The target was a pyrroline-5-carboxylate reductase family protein from Staphylococcus aureus.

Target sequence: MKLVFYGAGNMAQAIFTGIINSSNLDANDIYLTNKSNEQALKAFAEKLGVNYSYDDATLLKDADYVFLGTKPHDFDALATRIKPHITKDNCFISIMAGIPIDYIKQQLECQNPVARII

Starting minibinder sequence: MRRRRRRRRRVRLEIEDARGNRFSLSADIKDNTPETLAEVAAELRRERKRLGIDDPILRLIAAVIIEIFLPEDEDPEEREEAYRFVEEVLR

Modelled complex:
């Protein structure tokens, strides 16, 4: 099972840290990314023993669950960038405040399953 | 496990499956007890049966709820027991 986290804010960090510490999930199956702060991302990934990448094709290939945890105002740019790399197996899980499922599907231009945690 | 004084938390989940069917659930998390977690897990199980959601996504959703509900400084043994309990209910 492959997990991808777009965004590493405080809530995203609590989620993937808790999952790693409490589950049988292999840290090698977890990928983190962020908008631009590679130094912080690399340090986080090394501390937790997980992967990081800025290559959307690599991130989304064979990804079962894709967490959308960017700031809400950054979502439109993210969606434009990743939509060519979305696969039919991707399930999106949003923790972004104020962005409804209809908007997520519209911007991603996909019929993939979407869950939203509010 | 020590009970902590907490403000009420409401967790809301909205799901759209691959067919476009929409589902929602919400739970008031009044405290961080195993009984309250059991109620949340039972609600997820009922919705899984109704929604046709596959088990891996529900396990991830349950993990998210546990991390929101059980703070990081909670006893690790009680935290692990909460995860085992939720996984058993969701099977």

All structures and shifts in binding described here were predicted by computation, and none was measured.

## Mutant 1: Arg12 to Thr

The sequence containing Arg12 to Thr was predicted to bind the target about as tightly as the starting design. Position 12 lay in the binder's first strand, where Arg formed a backbone hydrogen bond with target Ile118 and rested against that residue. Thr did both as well. A bond between backbones needs no particular side chain, which probably explained why a long, charged residue could give way to a short, neutral one. The starting design remained the parent sequence.

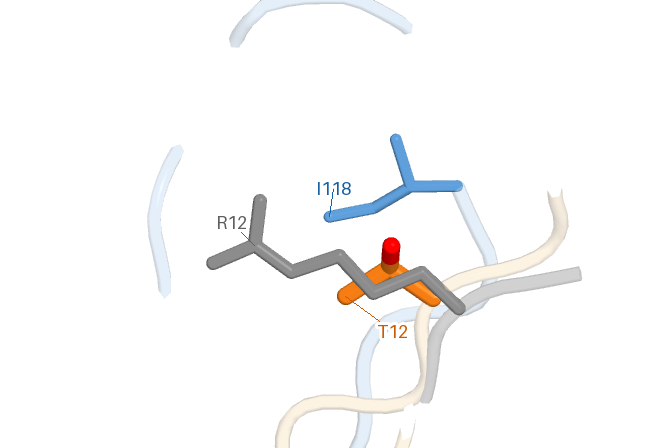
Arg12 to Thr beside target Ile118, with the old side chain in gray, the new one in orange and target residues in blue. Throughout, dashed lines are the polar contacts of just the one model drawn; some don't hold up in repeat predictions, and the text doesn't count them.

## Mutant 2: Pro56 to Ala

There was reason to expect that Pro56 to Ala would make binding stronger. In the binder's second helix, Pro56 had only grazed target Tyr65, whereas Ala settled against both Tyr65 and Met1. Elsewhere, binder Ile15 gained contact with target Ala115 and binder Ile61 with target Ile117, while binder Glu14 and Arg22 lost their packing against target Ile118 and Ile101, respectively. Ala is small and lacks the ring that constrains proline's backbone, so it may have let the helix sit more closely on this hydrophobic surface. The mutant became the parent sequence.

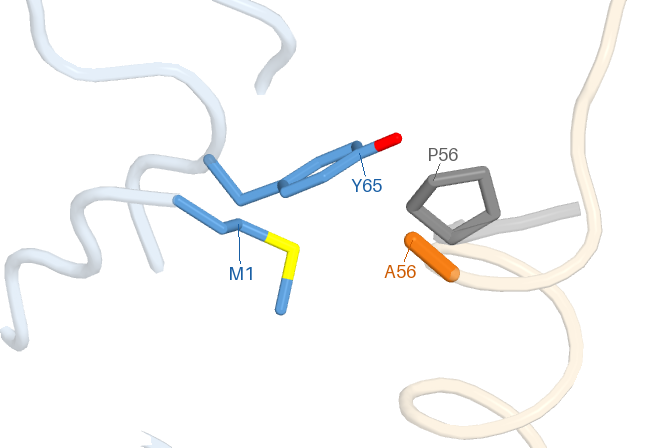
Pro56 to Ala, shown with target Met1 and Tyr65.

## Mutant 3: Tyr83 to Thr

With Tyr83 changed to Thr, the binder was predicted to hold the target less strongly. Tyr83 reached from the binder's third helix to lie against Ser22, in a helix of the target. The much shorter Thr hardly met that serine, and binder Glu67 also lost contact with target Ile15. The reach and broad face of the aromatic ring seemed to help cover this target helix. Tyr83 was kept.

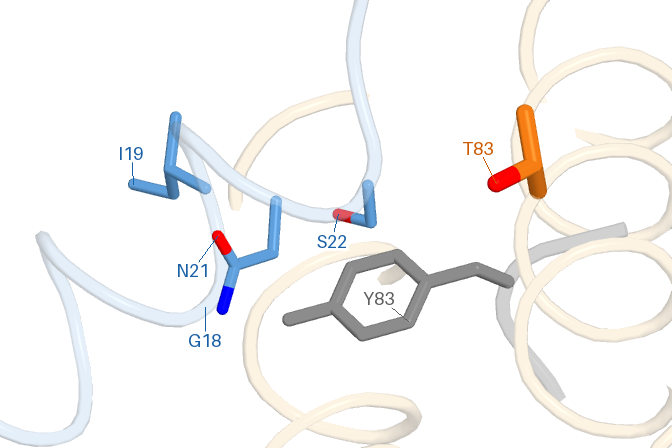
Tyr83 to Thr, shown with target Gly18, Ile19, Asn21 and Ser22.

## Mutant 4: Leu13 to Tyr

Leu13 to Tyr was worth a look because it severely impaired predicted binding. Leu13, in the binder's first strand, made only glancing contact with target Arg116 and Ile117, yet with Tyr there the complex could not be modelled reliably. Those light contacts did not explain so large an effect. One possibility was that the bulky ring did not fit and disturbed the strand, whose residues on either side formed backbone hydrogen bonds with the target. The change was discarded.

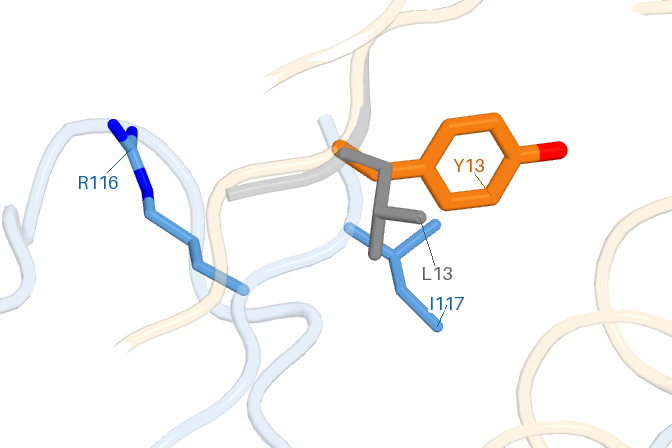
Leu13 to Tyr, shown with target Arg116 and Ile117.

## Mutant 5: Arg12 to Thr

The sequence containing Arg12 to Thr, now alongside Ala56, bound with essentially unchanged tightness in the prediction. Thr preserved the backbone hydrogen bond to target Ile118, although this time it gave up the packing against that residue. Binder Leu13 picked up contact with target Ile117, and binder Ile57 with target Ile93. As before, the backbone seemed to matter more at position 12 than the side chain. The parent sequence kept Arg12.

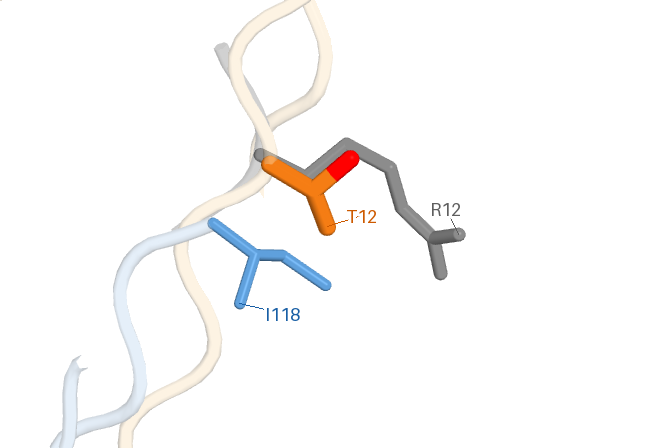
Arg12 to Thr, shown with target Ile118.

## Mutant 6: Arg59 to Tyr

Arg59 to Tyr was expected to make binding to the target stronger. Arg59, in the binder's second helix, had no lasting contact with the target. Tyr lay against Ser23, in the loop just beyond the target helix bearing Ser22. A fairly rigid ring can cover a small polar residue with less loss of freedom than a long, flexible Arg, and this added surface was a plausible source of the gain. Tyr59 joined Ala56 in the parent sequence.

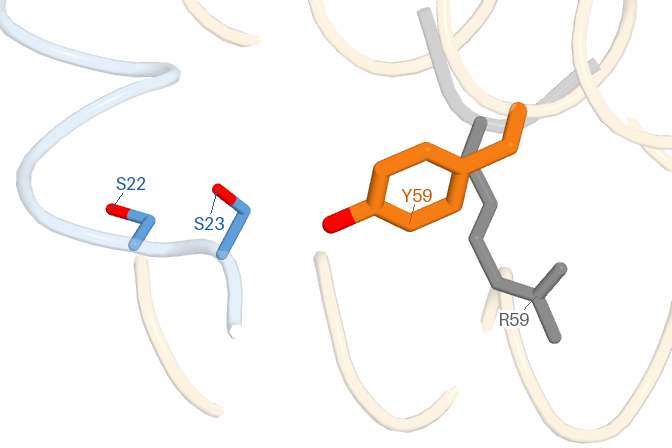
Arg59 to Tyr, shown with target Ser22 and Ser23.

## Mutant 7: Ile57 to Asp

Once Ile57 was changed to Asp, the binder was predicted to bind less strongly. Ile57, in the second helix, leaned on target Tyr65 and hydrogen bonded to it through the backbone. Asp stayed against Tyr65 and made a side-chain hydrogen bond instead. However, binder Asp54 lost its own hydrogen bond to Tyr65, binder Ala56 came away from that ring, and binder Leu60 left target Leu3. Binder Leu13 gained contact with target Ile117. The new bond apparently did no more than replace others, while bringing a charge to a largely hydrophobic patch. Ile57 stayed.

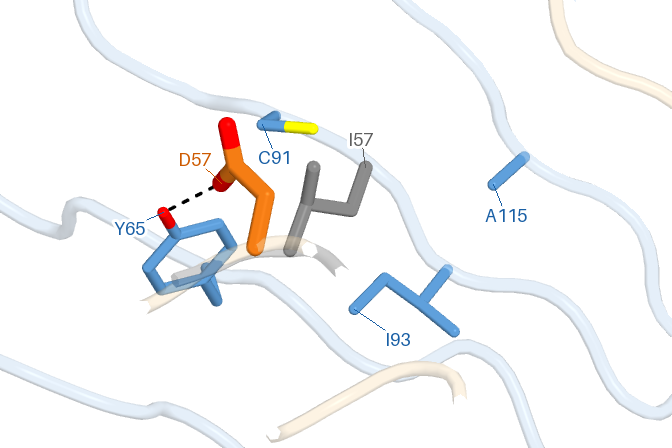
Ile57 to Asp, shown with target Tyr65, Cys91, Ile93 and Ala115.

## Mutant 8: Tyr59 to Trp and Ile61 to His

The pairing of Tyr59 to Trp with Ile61 to His deserved a look because it greatly impaired modelled binding. Both positions were in the binder's second helix. Trp59 met target Ile19 where Tyr had met Ser23, and His61 only brushed target Ile117, against which Ile had been well seated.

The binder also shifted on the target. Its Ile57, Leu60 and Ala63 lost contact with target Tyr65, Leu3 and Ile19, respectively, while its Glu14 and Arg22 regained target Ile118 and Ile101. A larger ring at 59 or a polar one at 61 could each have unseated the helix, and since neither was tried alone, the loss could not be assigned to one. Neither change was carried forward.

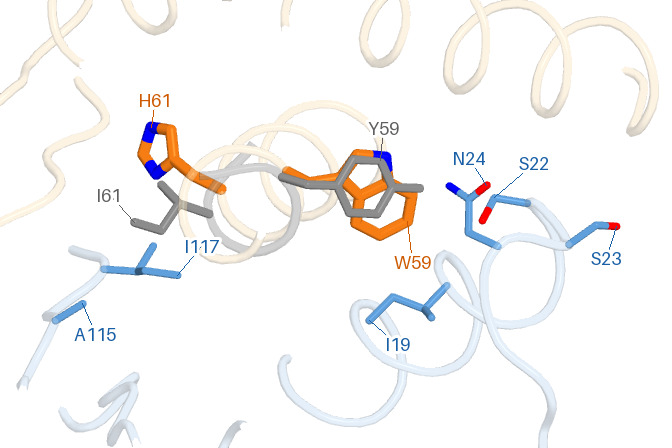
Tyr59 to Trp and Ile61 to His, shown with target Ile19, Ser22, Ser23, Asn24, Ala115 and Ile117.

## Mutant 9: Asp17 to Ser

The sequence containing Asp17 to Ser was computed to bind the target more tightly. At this position in the binder's first strand, Asp and Ser alike came only marginally into contact with target Pro113. The new contact lay elsewhere, between binder Leu60 and target Ile19. The local contacts did not account for the improvement, though removing a charge may have subtly altered how the binder sat. Ser17 was added to the parent sequence.

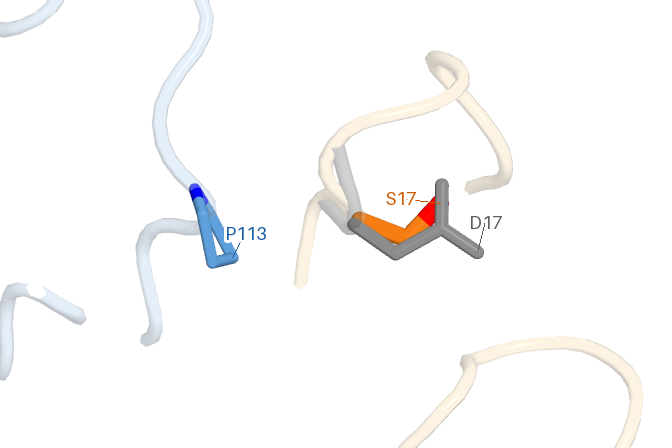
Asp17 to Ser, shown with target Pro113.

## Mutant 10: Ile57 to Asp

There was reason to expect that Ile57 to Asp, in the parent sequence now carrying Ser17, would make binding far weaker. Ile57 had rested on target Tyr65, and with Asp no dependable placement of the binder emerged. The cost of stripping water from a carboxylate near a hydrophobic surface may have contributed, but the contacts did not show why the penalty was so much larger than in mutant 7. The change was dropped.

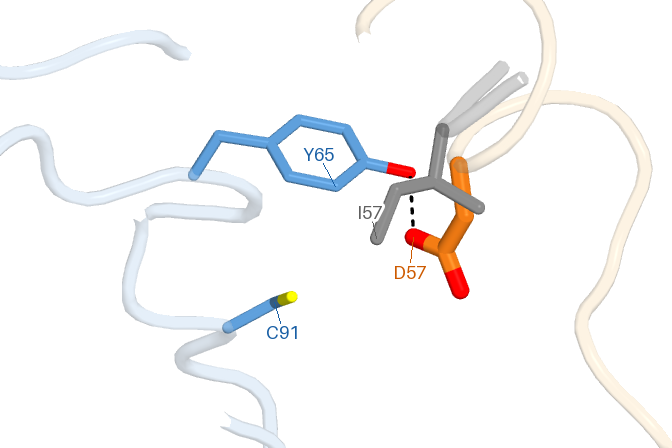
Ile57 to Asp, shown with target Tyr65 and Cys91.

## Mutant 11: Glu16 to Asp

With Glu16 changed to Asp, the binder was expected to bind less strongly. From the binder's first strand, Glu16 made a backbone hydrogen bond with target Val114, lay along target Ile101 and Lys105, and formed a salt bridge with that lysine, despite the like charge of target Asp102 nearby.

Asp kept the backbone bond, the salt bridge and the Ile101 contact, and was no longer close to Asp102. But it stopped packing along Lys105, and binder Arg22 ended up near that lysine's positive charge. Charge alone therefore seemed insufficient, with the extra methylene of Glu providing useful reach and surface. Glu16 was retained.

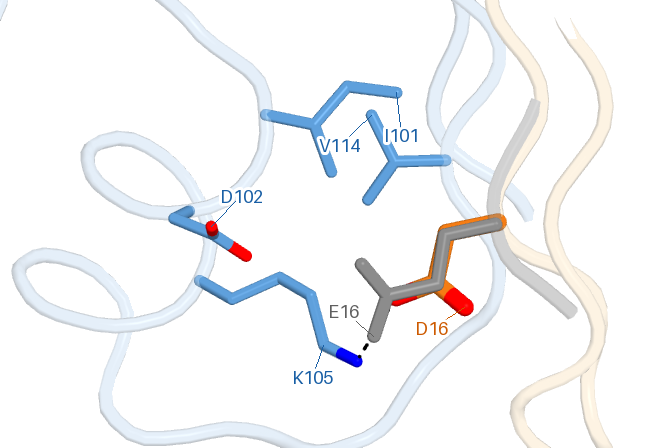
Glu16 to Asp, shown with target Ile101, Asp102, Val114 and Lys105.

## Mutant 12: Arg22 to Lys

Arg22 to Lys was of interest because it hardly moved predicted binding. Arg22, in the binder's second strand, formed a salt bridge with target Asp102, whereas Lys found no stable partner on the target. The bridge evidently contributed little, perhaps because water competes well for charged groups at the edge of an interface. The parent sequence was left as it was.

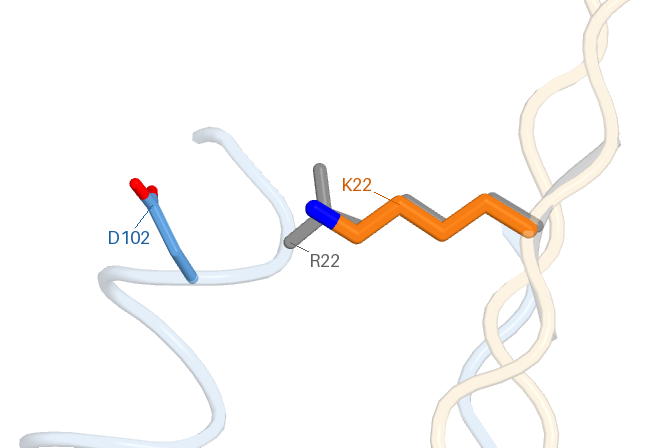
Arg22 to Lys, shown with target Asp102.

## Mutant 13: Glu16 to Lys

The sequence containing Glu16 to Lys was predicted to bind far more loosely, and gave no trustworthy model of the complex. Reversing the charge removed the acidic partner of target Lys105 and would have put another positive group beside it. The nearby target Asp102 apparently offered no rescue. Together with mutant 11, this suggested that position 16 needed both a negative charge and sufficient length. Glu16 stayed.

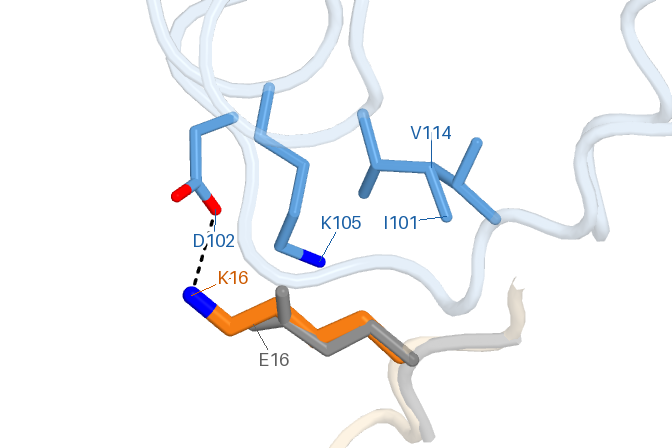
Glu16 to Lys, shown with target Ile101, Asp102, Lys105 and Val114.

## Mutant 14: Leu60 to Glu

Leu60 to Glu was expected to make binding much weaker. Leu60 projected from the binder's second helix into a hydrophobic pocket formed by target Leu3, Ile19, Tyr65, Phe67 and Ile93. With Glu, the binder could not be placed with any certainty. The likely reason was that a carboxylate would be buried there without a countercharge, at the expense of a well-fitted nonpolar side chain. The change was discarded.

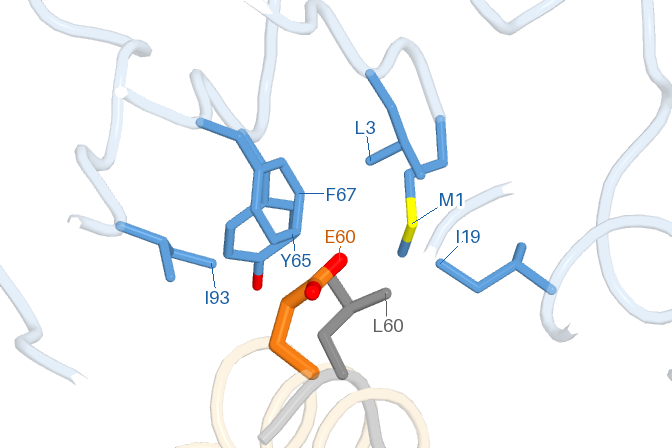
Leu60 to Glu, shown with target Met1, Leu3, Ile19, Tyr65, Phe67 and Ile93.

## Mutant 15: Leu13 to Phe

Changing Leu13 to Phe gave a binder predicted to bind far less strongly. Leu had only skimmed target Arg116 and Ile117, but Phe, like Tyr before it, left the binding geometry unresolved. Because Phe has no hydroxyl, the aromatic ring common to both was the likelier problem. Crowding around the binder's first strand would fit both results, though the contacts could not confirm it. Leu13 was kept.

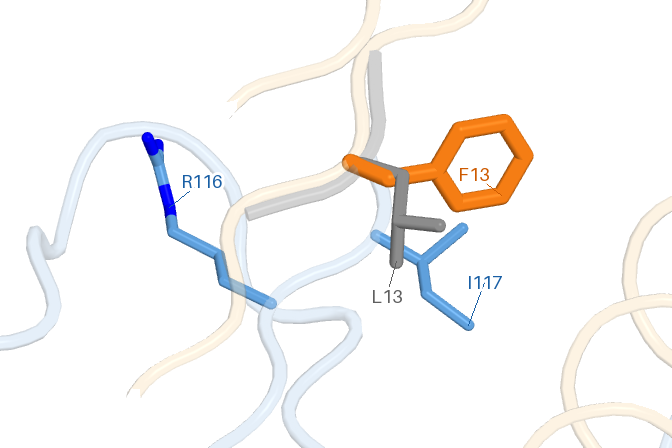
Leu13 to Phe, shown with target Arg116 and Ile117.

## Mutant 16: Ala62 to Leu and Val64 to Thr

Ala62 to Leu together with Val64 to Thr merited a look because the pair improved predicted binding. Both lay in the binder's second helix. Neither Ala nor Leu at 62 engaged the target consistently, and Thr64, similar in shape to Val, kept the same contacts with target Ile15 and Ile117. The gains appeared at neighbouring positions, where binder Tyr59 formed a hydrogen bond to target Ser22 and binder Ile68 reached target Ile117. A small adjustment of the helix could have produced these, but neither change could be credited separately. Both entered the parent sequence.

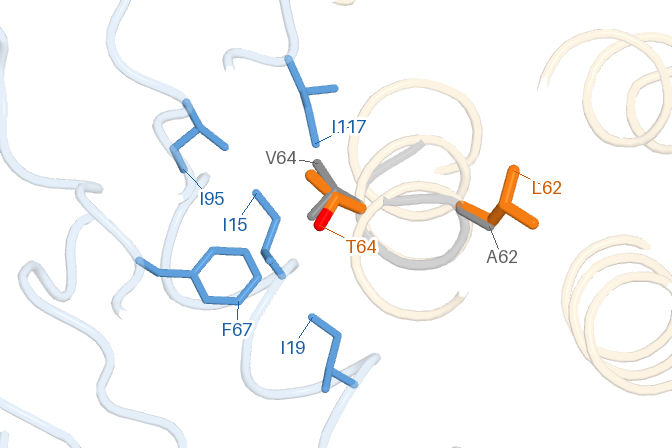
Ala62 to Leu and Val64 to Thr, shown with target Ile15, Ile19, Phe67, Ile95 and Ile117.

## Mutant 17: Pro71 to Tyr

The sequence containing Pro71 to Tyr bound about as tightly as the parent sequence in the model. Pro71, in the loop after the binder's second helix, had no regular target contact, while Tyr spread over target Asn10, Met11 and Ala14. At the same time, binder Tyr59 lost its hydrogen bond to target Ser22, and binder Leu60 and Thr64 drew away from target Ile19 and Ile15, respectively. New surface at the rim seemed to be offset by a poorer fit at the centre. Pro71 remained.

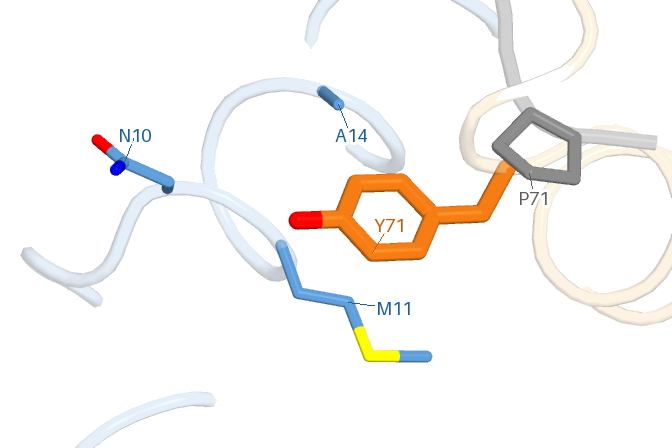
Pro71 to Tyr, shown with target Asn10, Met11 and Ala14.

## Mutant 18: Ile57 to Asp

There was reason to expect that Ile57 to Asp, with Leu62 and Thr64 now present, would make binding neither stronger nor weaker. Asp lay against target Tyr65, as Ile had, and added hydrogen bonds from both its backbone and its side chain. Binder Leu13 gained contact with target Ile117, and binder Ile68 with target Ile15. In exchange, binder Asp54 lost its bond to Tyr65, binder Tyr59 left target Ser23, and binder Leu60 left target Leu3.

The effect of Asp57 thus depended on the surrounding sequence. Its polar bonds may have repaid the cost of the charge in this setting, but it never improved predicted binding. Ile57 was retained.

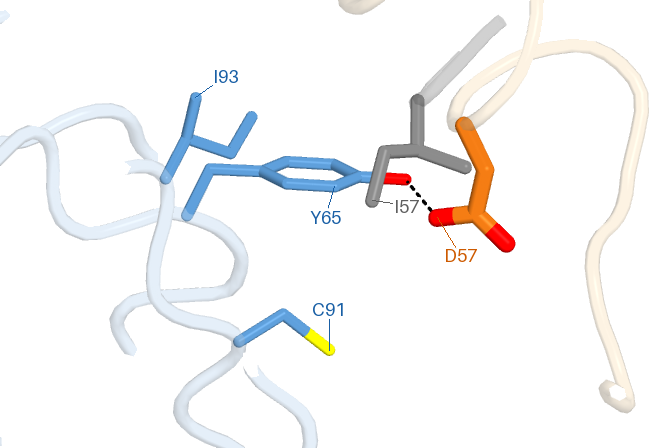
Ile57 to Asp, shown with target Tyr65, Cys91 and Ile93.

## The final design

The best design overall was mutant 16, which carried Asp17 to Ser, Pro56 to Ala, Arg59 to Tyr, Ala62 to Leu and Val64 to Thr. It was predicted to bind far better than the starting design, and its interface was modelled with confidence.

Final sequence: MRRRRRRRRRVRLEIESARGNRFSLSADIKDNTPETLAEVAAELRRERKRLGIDDAILYLILATIIEIFLPEDEDPEEREEAYRFVEEVLR

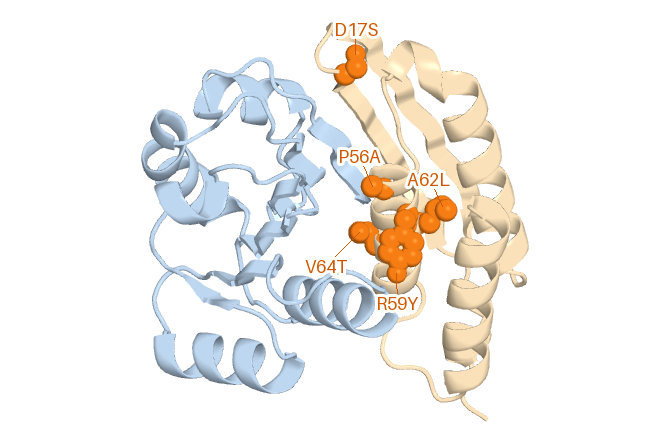
The final complex, with the target in pale blue, the binder in pale orange and side chains that differ from the start as orange spheres.

## What the predictions favored

The predictions favored a binder that paired a strand with the target's Val114 to Ile118 segment and laid a helix across the adjoining hydrophobic surface. Binder positions 12, 14 and 16 supplied the backbone hydrogen bonds, with Glu14 also forming a salt bridge to target Arg116. Position 16 called for the length and charge of Glu opposite target Lys105. Position 13 suited Leu, and Ser was preferred to Asp at 17. Arg was replaceable by Thr at 12 and by Lys at 22.

On the helix, the predictions favored nonpolar Leu60 in the pocket of target Leu3, Ile19, Tyr65, Phe67 and Ile93, with small Ala56 and hydrophobic Ile57 against Tyr65. Binder Ile61, Thr64 and Ile68 covered target Ile117, although none was tested alone. Tyr was favored at binder positions 59 and 83, reaching target Ser22 and, from 59, Ser23.

The changes to avoid, by these predictions, were aromatic rings at 13, a shorter or positive residue at 16, a negative charge at 60, a short side chain such as Thr at 83, and Trp59 combined with His61. Asp57 was neutral at best, and added contact at the rim brought no predicted benefit when the central helix lost contacts in return.